# Substitutions in an antibody against ejaculatory bulb-specific protein 3

The target is ejaculatory bulb-specific protein 3 from bees (Anthophila).

Target sequence: MLFAIFAITFAEEEEKYSSKYDDIDIDEILANPKLRNQYLDCYLGRKPCLTADAKYFKDKFPEAMATKCKKCTDKQVIFFDKAVSWFTENEPENWKKIVETAIRDAQNKEKE

Starting antibody, with heavy (H:) and light (L:) chains each numbered sequentially: VH: QVQLQQPGADLVRPGVSVKLSCKASGYTFSNYNMNWVKQRPGQGLEWIGMIFPIVGFTRLSQKFKDKATLTVDKSSSTAYMQLSSPTSEDSAVYYCARDSSSTFGLAYWGQGTLVTVSA VL: DIVLTQSPASLTVSLGQRATISCRASKSLKSDGSPTVEWYQQKPGQPPKLLIYRTSNLQSGIPARFSGSGSRTDFTLTINPVEADDVATYYCQQGDFFVRTFGGGTKLEIK

Every structure and binding outcome here is computed, not measured.

## L:leucine 29 to methionine, L:serine 34 to threonine, L:glutamate 38 to methionine

How do these CDR-L1 substitutions compare with the starting design? Predicted affinity decreases, and the mutant cannot be placed reliably. L:Leu29 and L:Ser34 only graze the target, but L:Glu38 forms a salt bridge with target Lys68 (unprefixed residues are always the target's). Methionine cannot supply that charge, a plausible but unisolated cause.

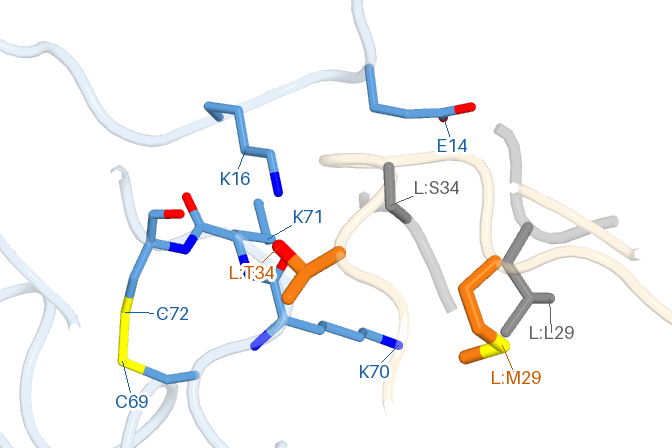
L:Ser34 to threonine and L:Leu29 to methionine near Glu14 and Lys70, with old side chains gray, new ones orange and target residues blue. Dashes in these pictures mark polar contacts in a single prediction; the text counts only contacts that most of the models share.

## H:threonine 103 to phenylalanine

What does an aromatic ring do in CDR-H3? The calculation disfavors it, so the starting design remains the current lead. H:Thr103 has no stable contact to lose, and the mutant's pose is too uncertain to explain the drop.

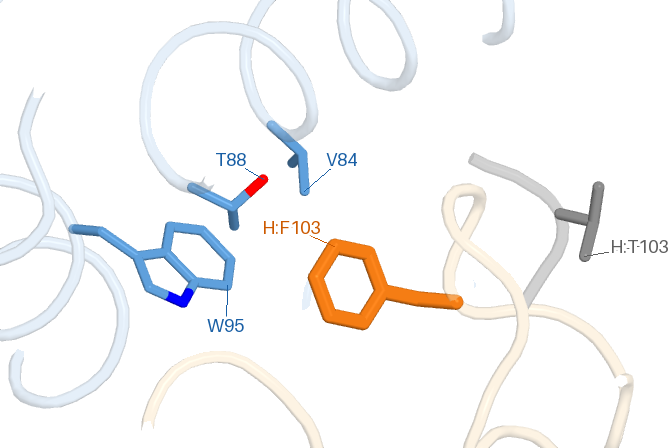
H:Thr103 to phenylalanine, overlaid near Val84, Thr88 and Trp95.

## H:phenylalanine 52 to isoleucine, L:leucine 29 to aspartate, L:threonine 36 to isoleucine

What comes of changing CDR-H2 and CDR-L1 together? Computed binding goes up sharply, and this mutant becomes the current lead. H:Ile52 keeps the ring's contact with Val99 and adds Ile103, a good match of aliphatic surfaces. L:Ile36 lies against Lys68 and Lys70, probably along their hydrocarbon stems, where threonine had no lasting contact. L:Asp29 makes no stable contact, and L:Asp32 stops nestling against Lys70. The added nonpolar packing may explain the gain, though no single substitution can be credited.

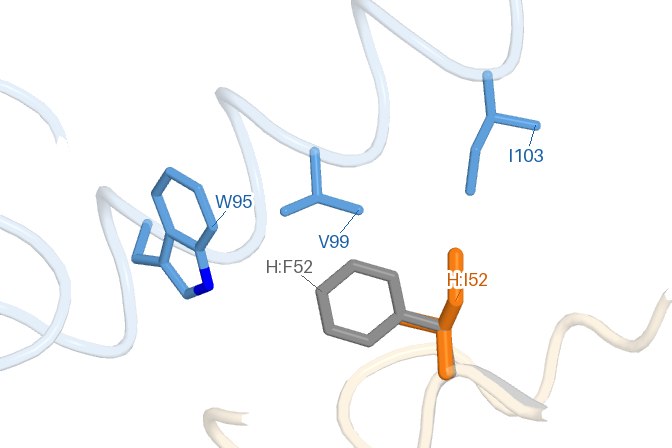
H:Phe52 to isoleucine beside Trp95, Val99 and Ile103.

## L:glycine 33 to glutamate, L:phenylalanine 98 to isoleucine

How does this pair in CDR-L1 and CDR-L3 fare? It comes out far behind in the prediction, with no dependable pose. L:Phe98 covers Ala66, Ile103 and Ala106, a nonpolar patch that isoleucine may not span. Alternatively, replacing flexible L:Gly33, which skims Lys70 and Lys71, could strain its loop.

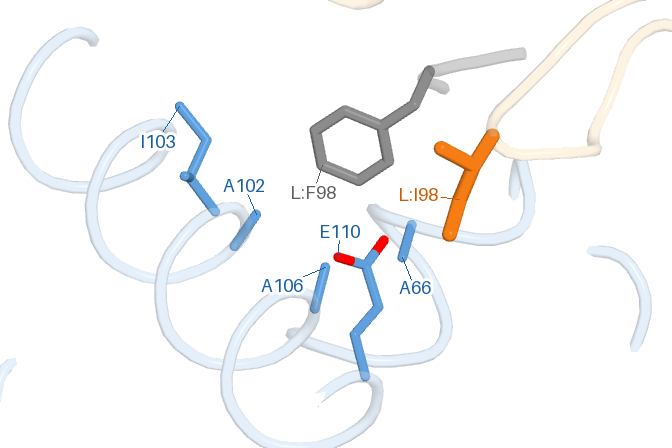
L:Phe98 to isoleucine, overlaid near Ala66, Ile103 and Ala106.

## L:serine 31 to asparagine

Does an amide differ from a hydroxyl in CDR-L1? Predicted affinity is about unchanged, and the current lead stays. Serine's hydrogen bond to Lys70 gives way to a faint contact with Glu15, and L:Arg54 loses its bond to the Cys69 backbone. New hydrogen bonds, from H:Tyr32 to Glu89 and from the L:Asp32 backbone to Lys70, may compensate.

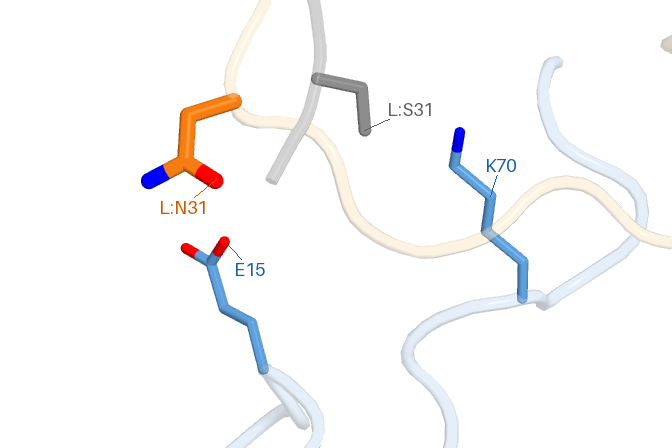
L:Ser31 to asparagine near Glu15 and Lys70.

## L:isoleucine 36 to valine

How much does one methylene group matter in CDR-L1? Here, computed binding goes down steeply. Valine still meets Lys68 and Lys70, so its own contacts do not explain the result. The losses lie elsewhere: L:Arg54 lets go of Val77 and the Cys69 backbone, and L:Asp96 leaves Thr67.

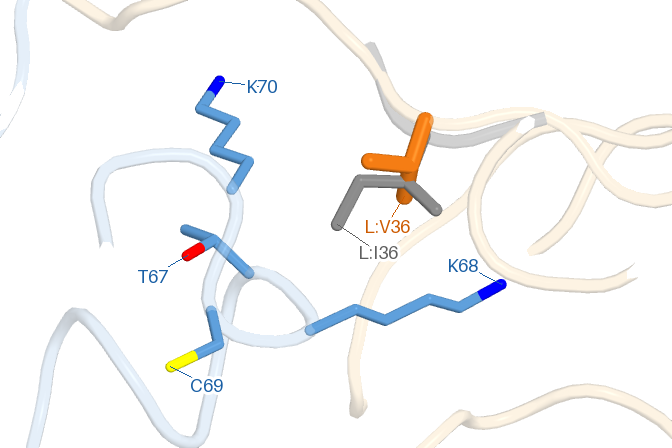
L:Ile36 to valine beside Lys68 and Lys70.

## H:threonine 103 to phenylalanine, revisited

What does this CDR-H3 ring do in the current lead? It is favored by the calculation and carried forward. Threonine only brushes Lys68, whereas phenylalanine rests against Lys68, Val84 and Trp95, plausibly burying nonpolar surface. The L:Asp32 backbone gains a hydrogen bond to Lys70, while L:Ile36 leaves Lys68. The same substitution was disfavored in the starting design, so its value appears to depend on the intervening changes.

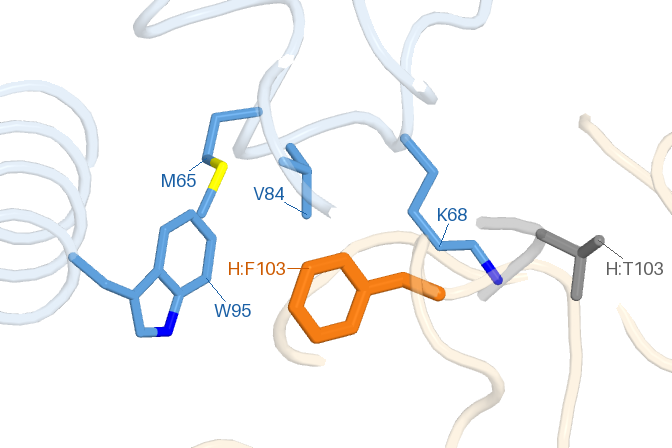
H:Thr103 to phenylalanine, superimposed near Met65, Lys68, Val84 and Trp95.

## H:phenylalanine 103 to aspartate, L:phenylalanine 98 to lysine

What happens when charges replace rings in both CDR3 loops? Predicted affinity decreases greatly, and no trustworthy pose emerges. Both rings cover largely nonpolar surfaces, H:Phe103 at Val84 and Trp95, L:Phe98 at Ala66, Ile103 and Ala106. Charged groups would probably shed water there with little in return.

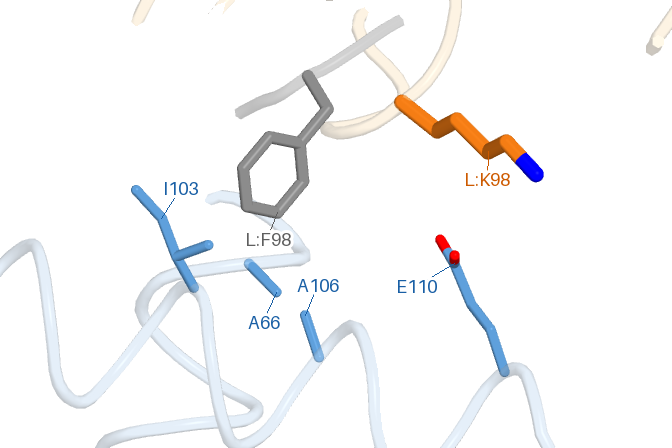
L:Phe98 to lysine, overlaid near Ala66, Ile103 and Ala106.

## H:aspartate 99 to glutamate, H:serine 102 to proline

How does CDR-H3 respond to a longer acid and a proline? The mutant comes out ahead in the prediction and becomes the current lead. Neither acid holds a contact with the target. H:Pro102 trades serine's hydrogen bond to Asp81 for packing against Met65, Val84 and Trp95. Its nonpolar ring suits those neighbors and may stiffen the loop, although it is not tested alone.

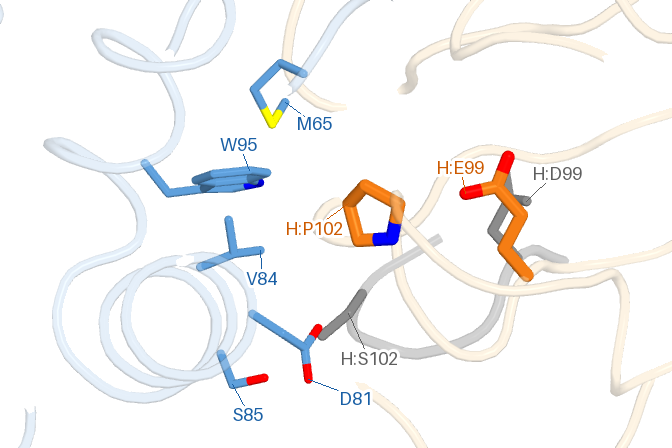
H:Ser102 to proline and H:Asp99 to glutamate, with Met65, Asp81, Val84 and Trp95.

## L:serine 31 to asparagine, revisited

Does this CDR-L1 amide behave differently now? Computed binding again holds level, and serine stays. Both residues bond to Lys71 through their backbone, which needs no particular side chain. L:Asp32 gains a salt bridge with Lys70 and L:Arg72 a hydrogen bond to the Glu12 backbone, without evident benefit.

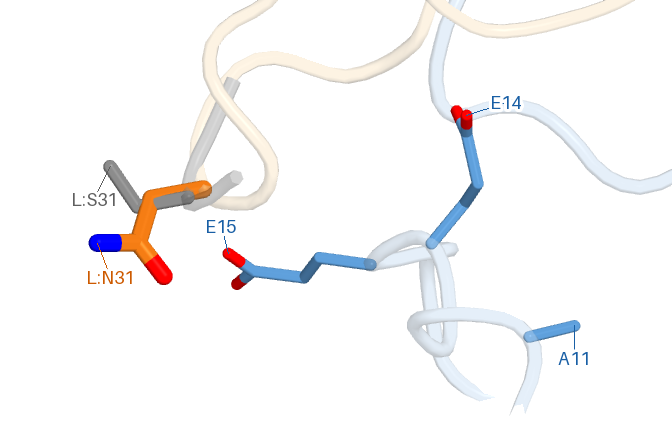
L:Ser31 to asparagine near Ala11, Glu14 and Glu15.

## H:isoleucine 54 to tryptophan, L:lysine 30 to tyrosine, L:glycine 95 to glutamate

What do larger side chains in CDR-H2, CDR-L1 and CDR-L3 bring? Predicted affinity decreases, despite new contacts. H:Trp54 keeps isoleucine's contact with Lys96 and adds packing and a hydrogen bond at Pro92. L:Tyr30 reaches Glu110 and L:Glu95 presses against Lys68, where their predecessors hardly met the target.

However, the L:Glu38 salt bridge to Lys68 breaks, H:Pro102 leaves Trp95, L:Asp96 leaves Thr67, and L:Asp32 approaches the like-charged Glu15. These costs seem to outweigh the additions.

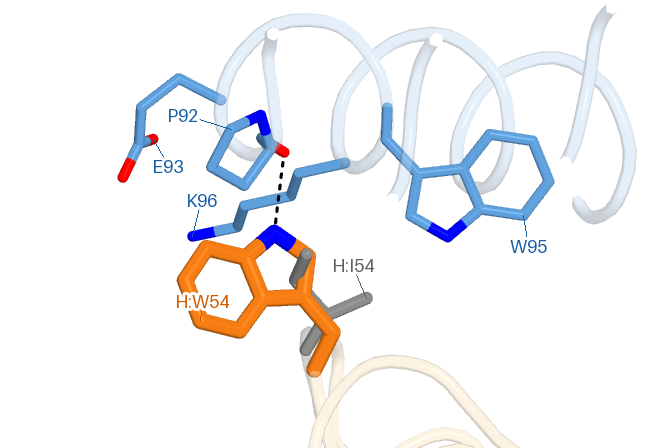
H:Ile54 to tryptophan beside Pro92, Trp95 and Lys96.

## H:phenylalanine 103 to arginine, L:glycine 95 to arginine, L:phenylalanine 97 to leucine

How are these CDR3 substitutions received? The calculation strongly disfavors them and settles on no clear pose. In the current lead, H:Phe103 fills a pocket lined by Phe61, Met65, Lys68, Cys69, Phe80, Asp81 and Val84, while L:Phe97 lies against Met65 and Ala66. The arginines could disrupt that mostly nonpolar fit, and both would bring positive charge near Lys68.

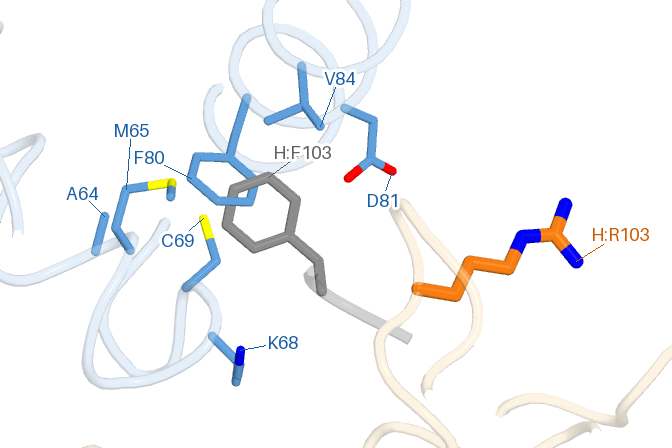
H:Phe103 to arginine near Met65, Lys68, Phe80, Asp81 and Val84.

## H:phenylalanine 103 to aspartate, L:phenylalanine 97 to leucine

And with an acid at H:103 alongside that leucine? Computed binding goes down a long way. H:Asp103 makes none of the ring's pocket contacts, perhaps being too short and repelled by Asp81. L:Leu97 keeps the backbone hydrogen bond to Ala66 but loses the packing against Met65 and Ala66. The antibody shifts, drawing H:Pro102 from Val84 and Trp95 toward Val77 and Asp81, and breaking the bond from H:Asn31 to the Thr88 backbone.

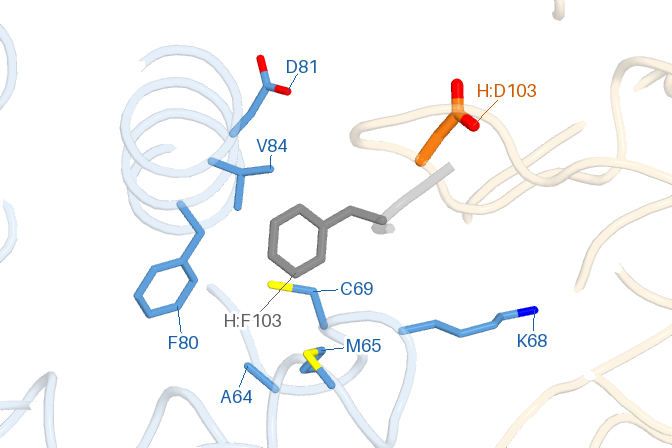
H:Phe103 to aspartate near Met65, Lys68, Phe80, Asp81 and Val84.

## L:isoleucine 36 to valine, revisited

What does trimming this CDR-L1 side chain do now? The mutant comes out about even in the prediction, and isoleucine stays. Valine preserves the Lys70 contact, though the H:Phe104 backbone loses its hydrogen bond to Lys68. Perhaps the remodelled CDR-H3 makes the interface less reliant on this position.

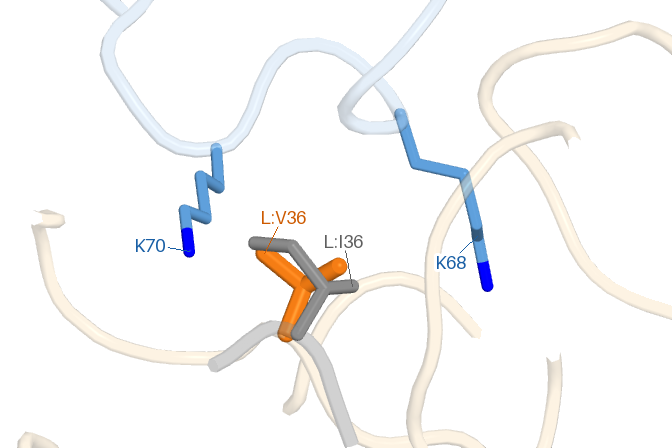
L:Ile36 to valine beside Lys68 and Lys70.

## H:valine 55 to tyrosine, L:isoleucine 36 to lysine, L:arginine 54 to valine

How does this combination across both CDR2 loops and CDR-L1 fare? Predicted affinity decreases sharply. Valine at H:55 touches Lys96 and Glu100; tyrosine keeps Glu100, reaches Ile103 and bonds to the Lys96 backbone. But L:Val54 cannot replace arginine's hydrogen bonds to the Lys68 and Cys69 backbone, and it scarcely reaches Val77. L:Lys36 gives up the Lys70 contact and puts positive charge beside target lysines. These light-chain losses probably dominate.

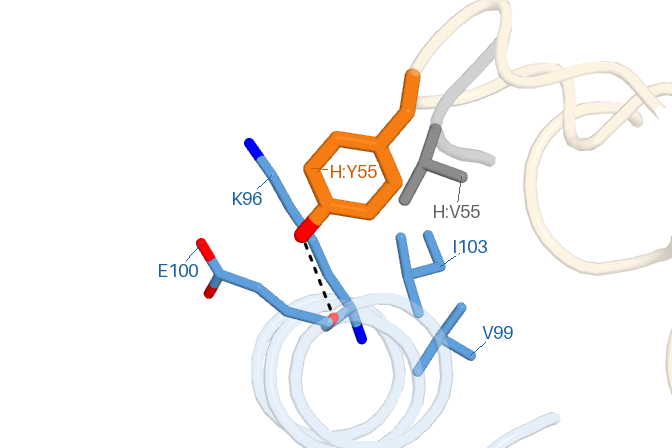
H:Val55 to tyrosine beside Lys96, Glu100 and Ile103.

## H:asparagine 31 to glutamine, H:phenylalanine 103 to histidine, L:arginine 54 to phenylalanine

What follows from these swaps in CDR-H1, CDR-H3 and CDR-L2? The mutant falls far behind in the prediction, its placement uncertain. Longer glutamine may miss asparagine's bond to the Thr88 backbone, histidine is more polar than the pocket's phenylalanine, and L:Phe54 has no side-chain donors for the Lys68 and Cys69 backbone. Any of these could contribute.

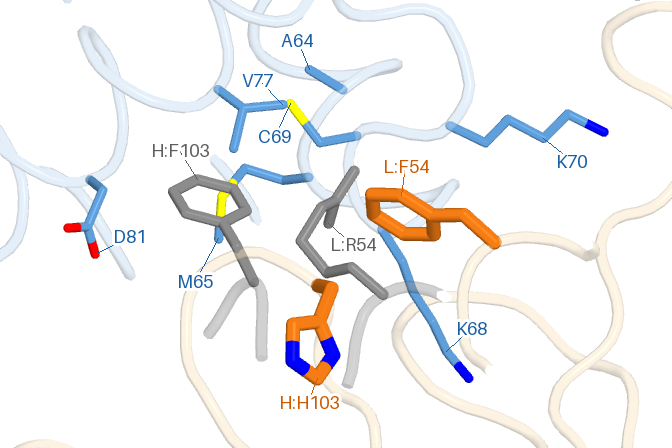
H:Phe103 to histidine and L:Arg54 to phenylalanine near Met65, Lys68, Cys69 and Val77.

## H:isoleucine 54 to aspartate, L:serine 34 to tryptophan, L:isoleucine 36 to aspartate

What do acids and a bulky ring do in CDR-H2 and CDR-L1? The calculation disfavors them heavily and offers no reliable pose. H:Ile54 rests against Lys96 and L:Ile36 against Lys70, so aspartates offer opposite charge but may sacrifice packing along the lysine stems. Tryptophan could also crowd the spot where L:Ser34 skims Lys70.

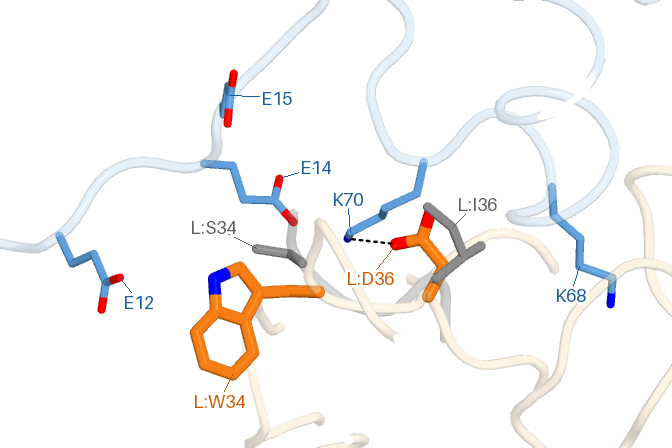
L:Ser34 to tryptophan and L:Ile36 to aspartate near Glu14, Lys68 and Lys70.

## The resulting design and what the target wants

The best design overall carries H:Ile52, H:Glu99, H:Pro102, H:Phe103, L:Asp29 and L:Ile36. Its modelled interface is confident, and its predicted affinity is far above that of the starting design.

Final sequence: VH: QVQLQQPGADLVRPGVSVKLSCKASGYTFSNYNMNWVKQRPGQGLEWIGMIIPIVGFTRLSQKFKDKATLTVDKSSSTAYMQLSSPTSEDSAVYYCARESSPFFGLAYWGQGTLVTVSA VL: DIVLTQSPASLTVSLGQRATISCRASKSDKSDGSPIVEWYQQKPGQPPKLLIYRTSNLQSGIPARFSGSGSRTDFTLTINPVEADDVATYYCQQGDFFVRTFGGGTKLEIK

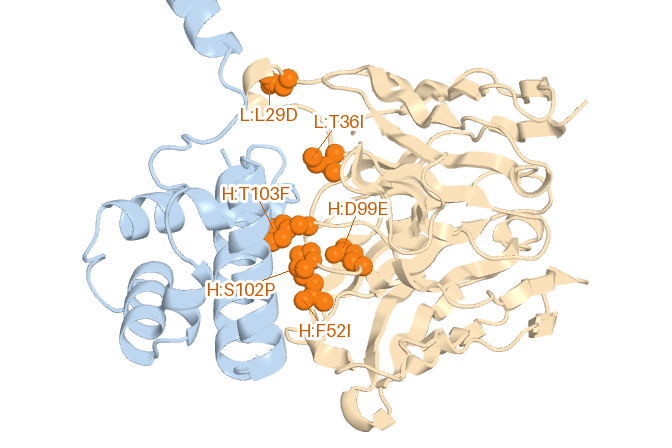
The final complex, with the target pale blue, the antibody pale orange and substituted side chains as orange spheres.

The predictions favor a nonpolar core. Given suitable surroundings, phenylalanine at H:103 fills the pocket around Met65, Phe80 and Val84, with H:Pro102 beside it against Trp95. Aliphatic H:Ile52 meets Val99 and Ile103, while aromatic L:Phe97 and L:Phe98 cover the surface around Ala66. L:Ile36 lies along Lys70 and is safer than valine.

Around that core, the favored designs keep an acid at L:38 for Lys68, arginine at L:54 for the Lys68 and Cys69 backbone, arginine at H:59 for Glu110, and asparagine at H:31 for the Thr88 backbone. L:31 accepts serine or asparagine.

The calculations argue against charged or polar replacements at H:103, charges at L:36, giving up the rings at L:97 and L:98, and added bulk that costs established contacts. These warnings come from combined substitutions, so each position's share remains uncertain.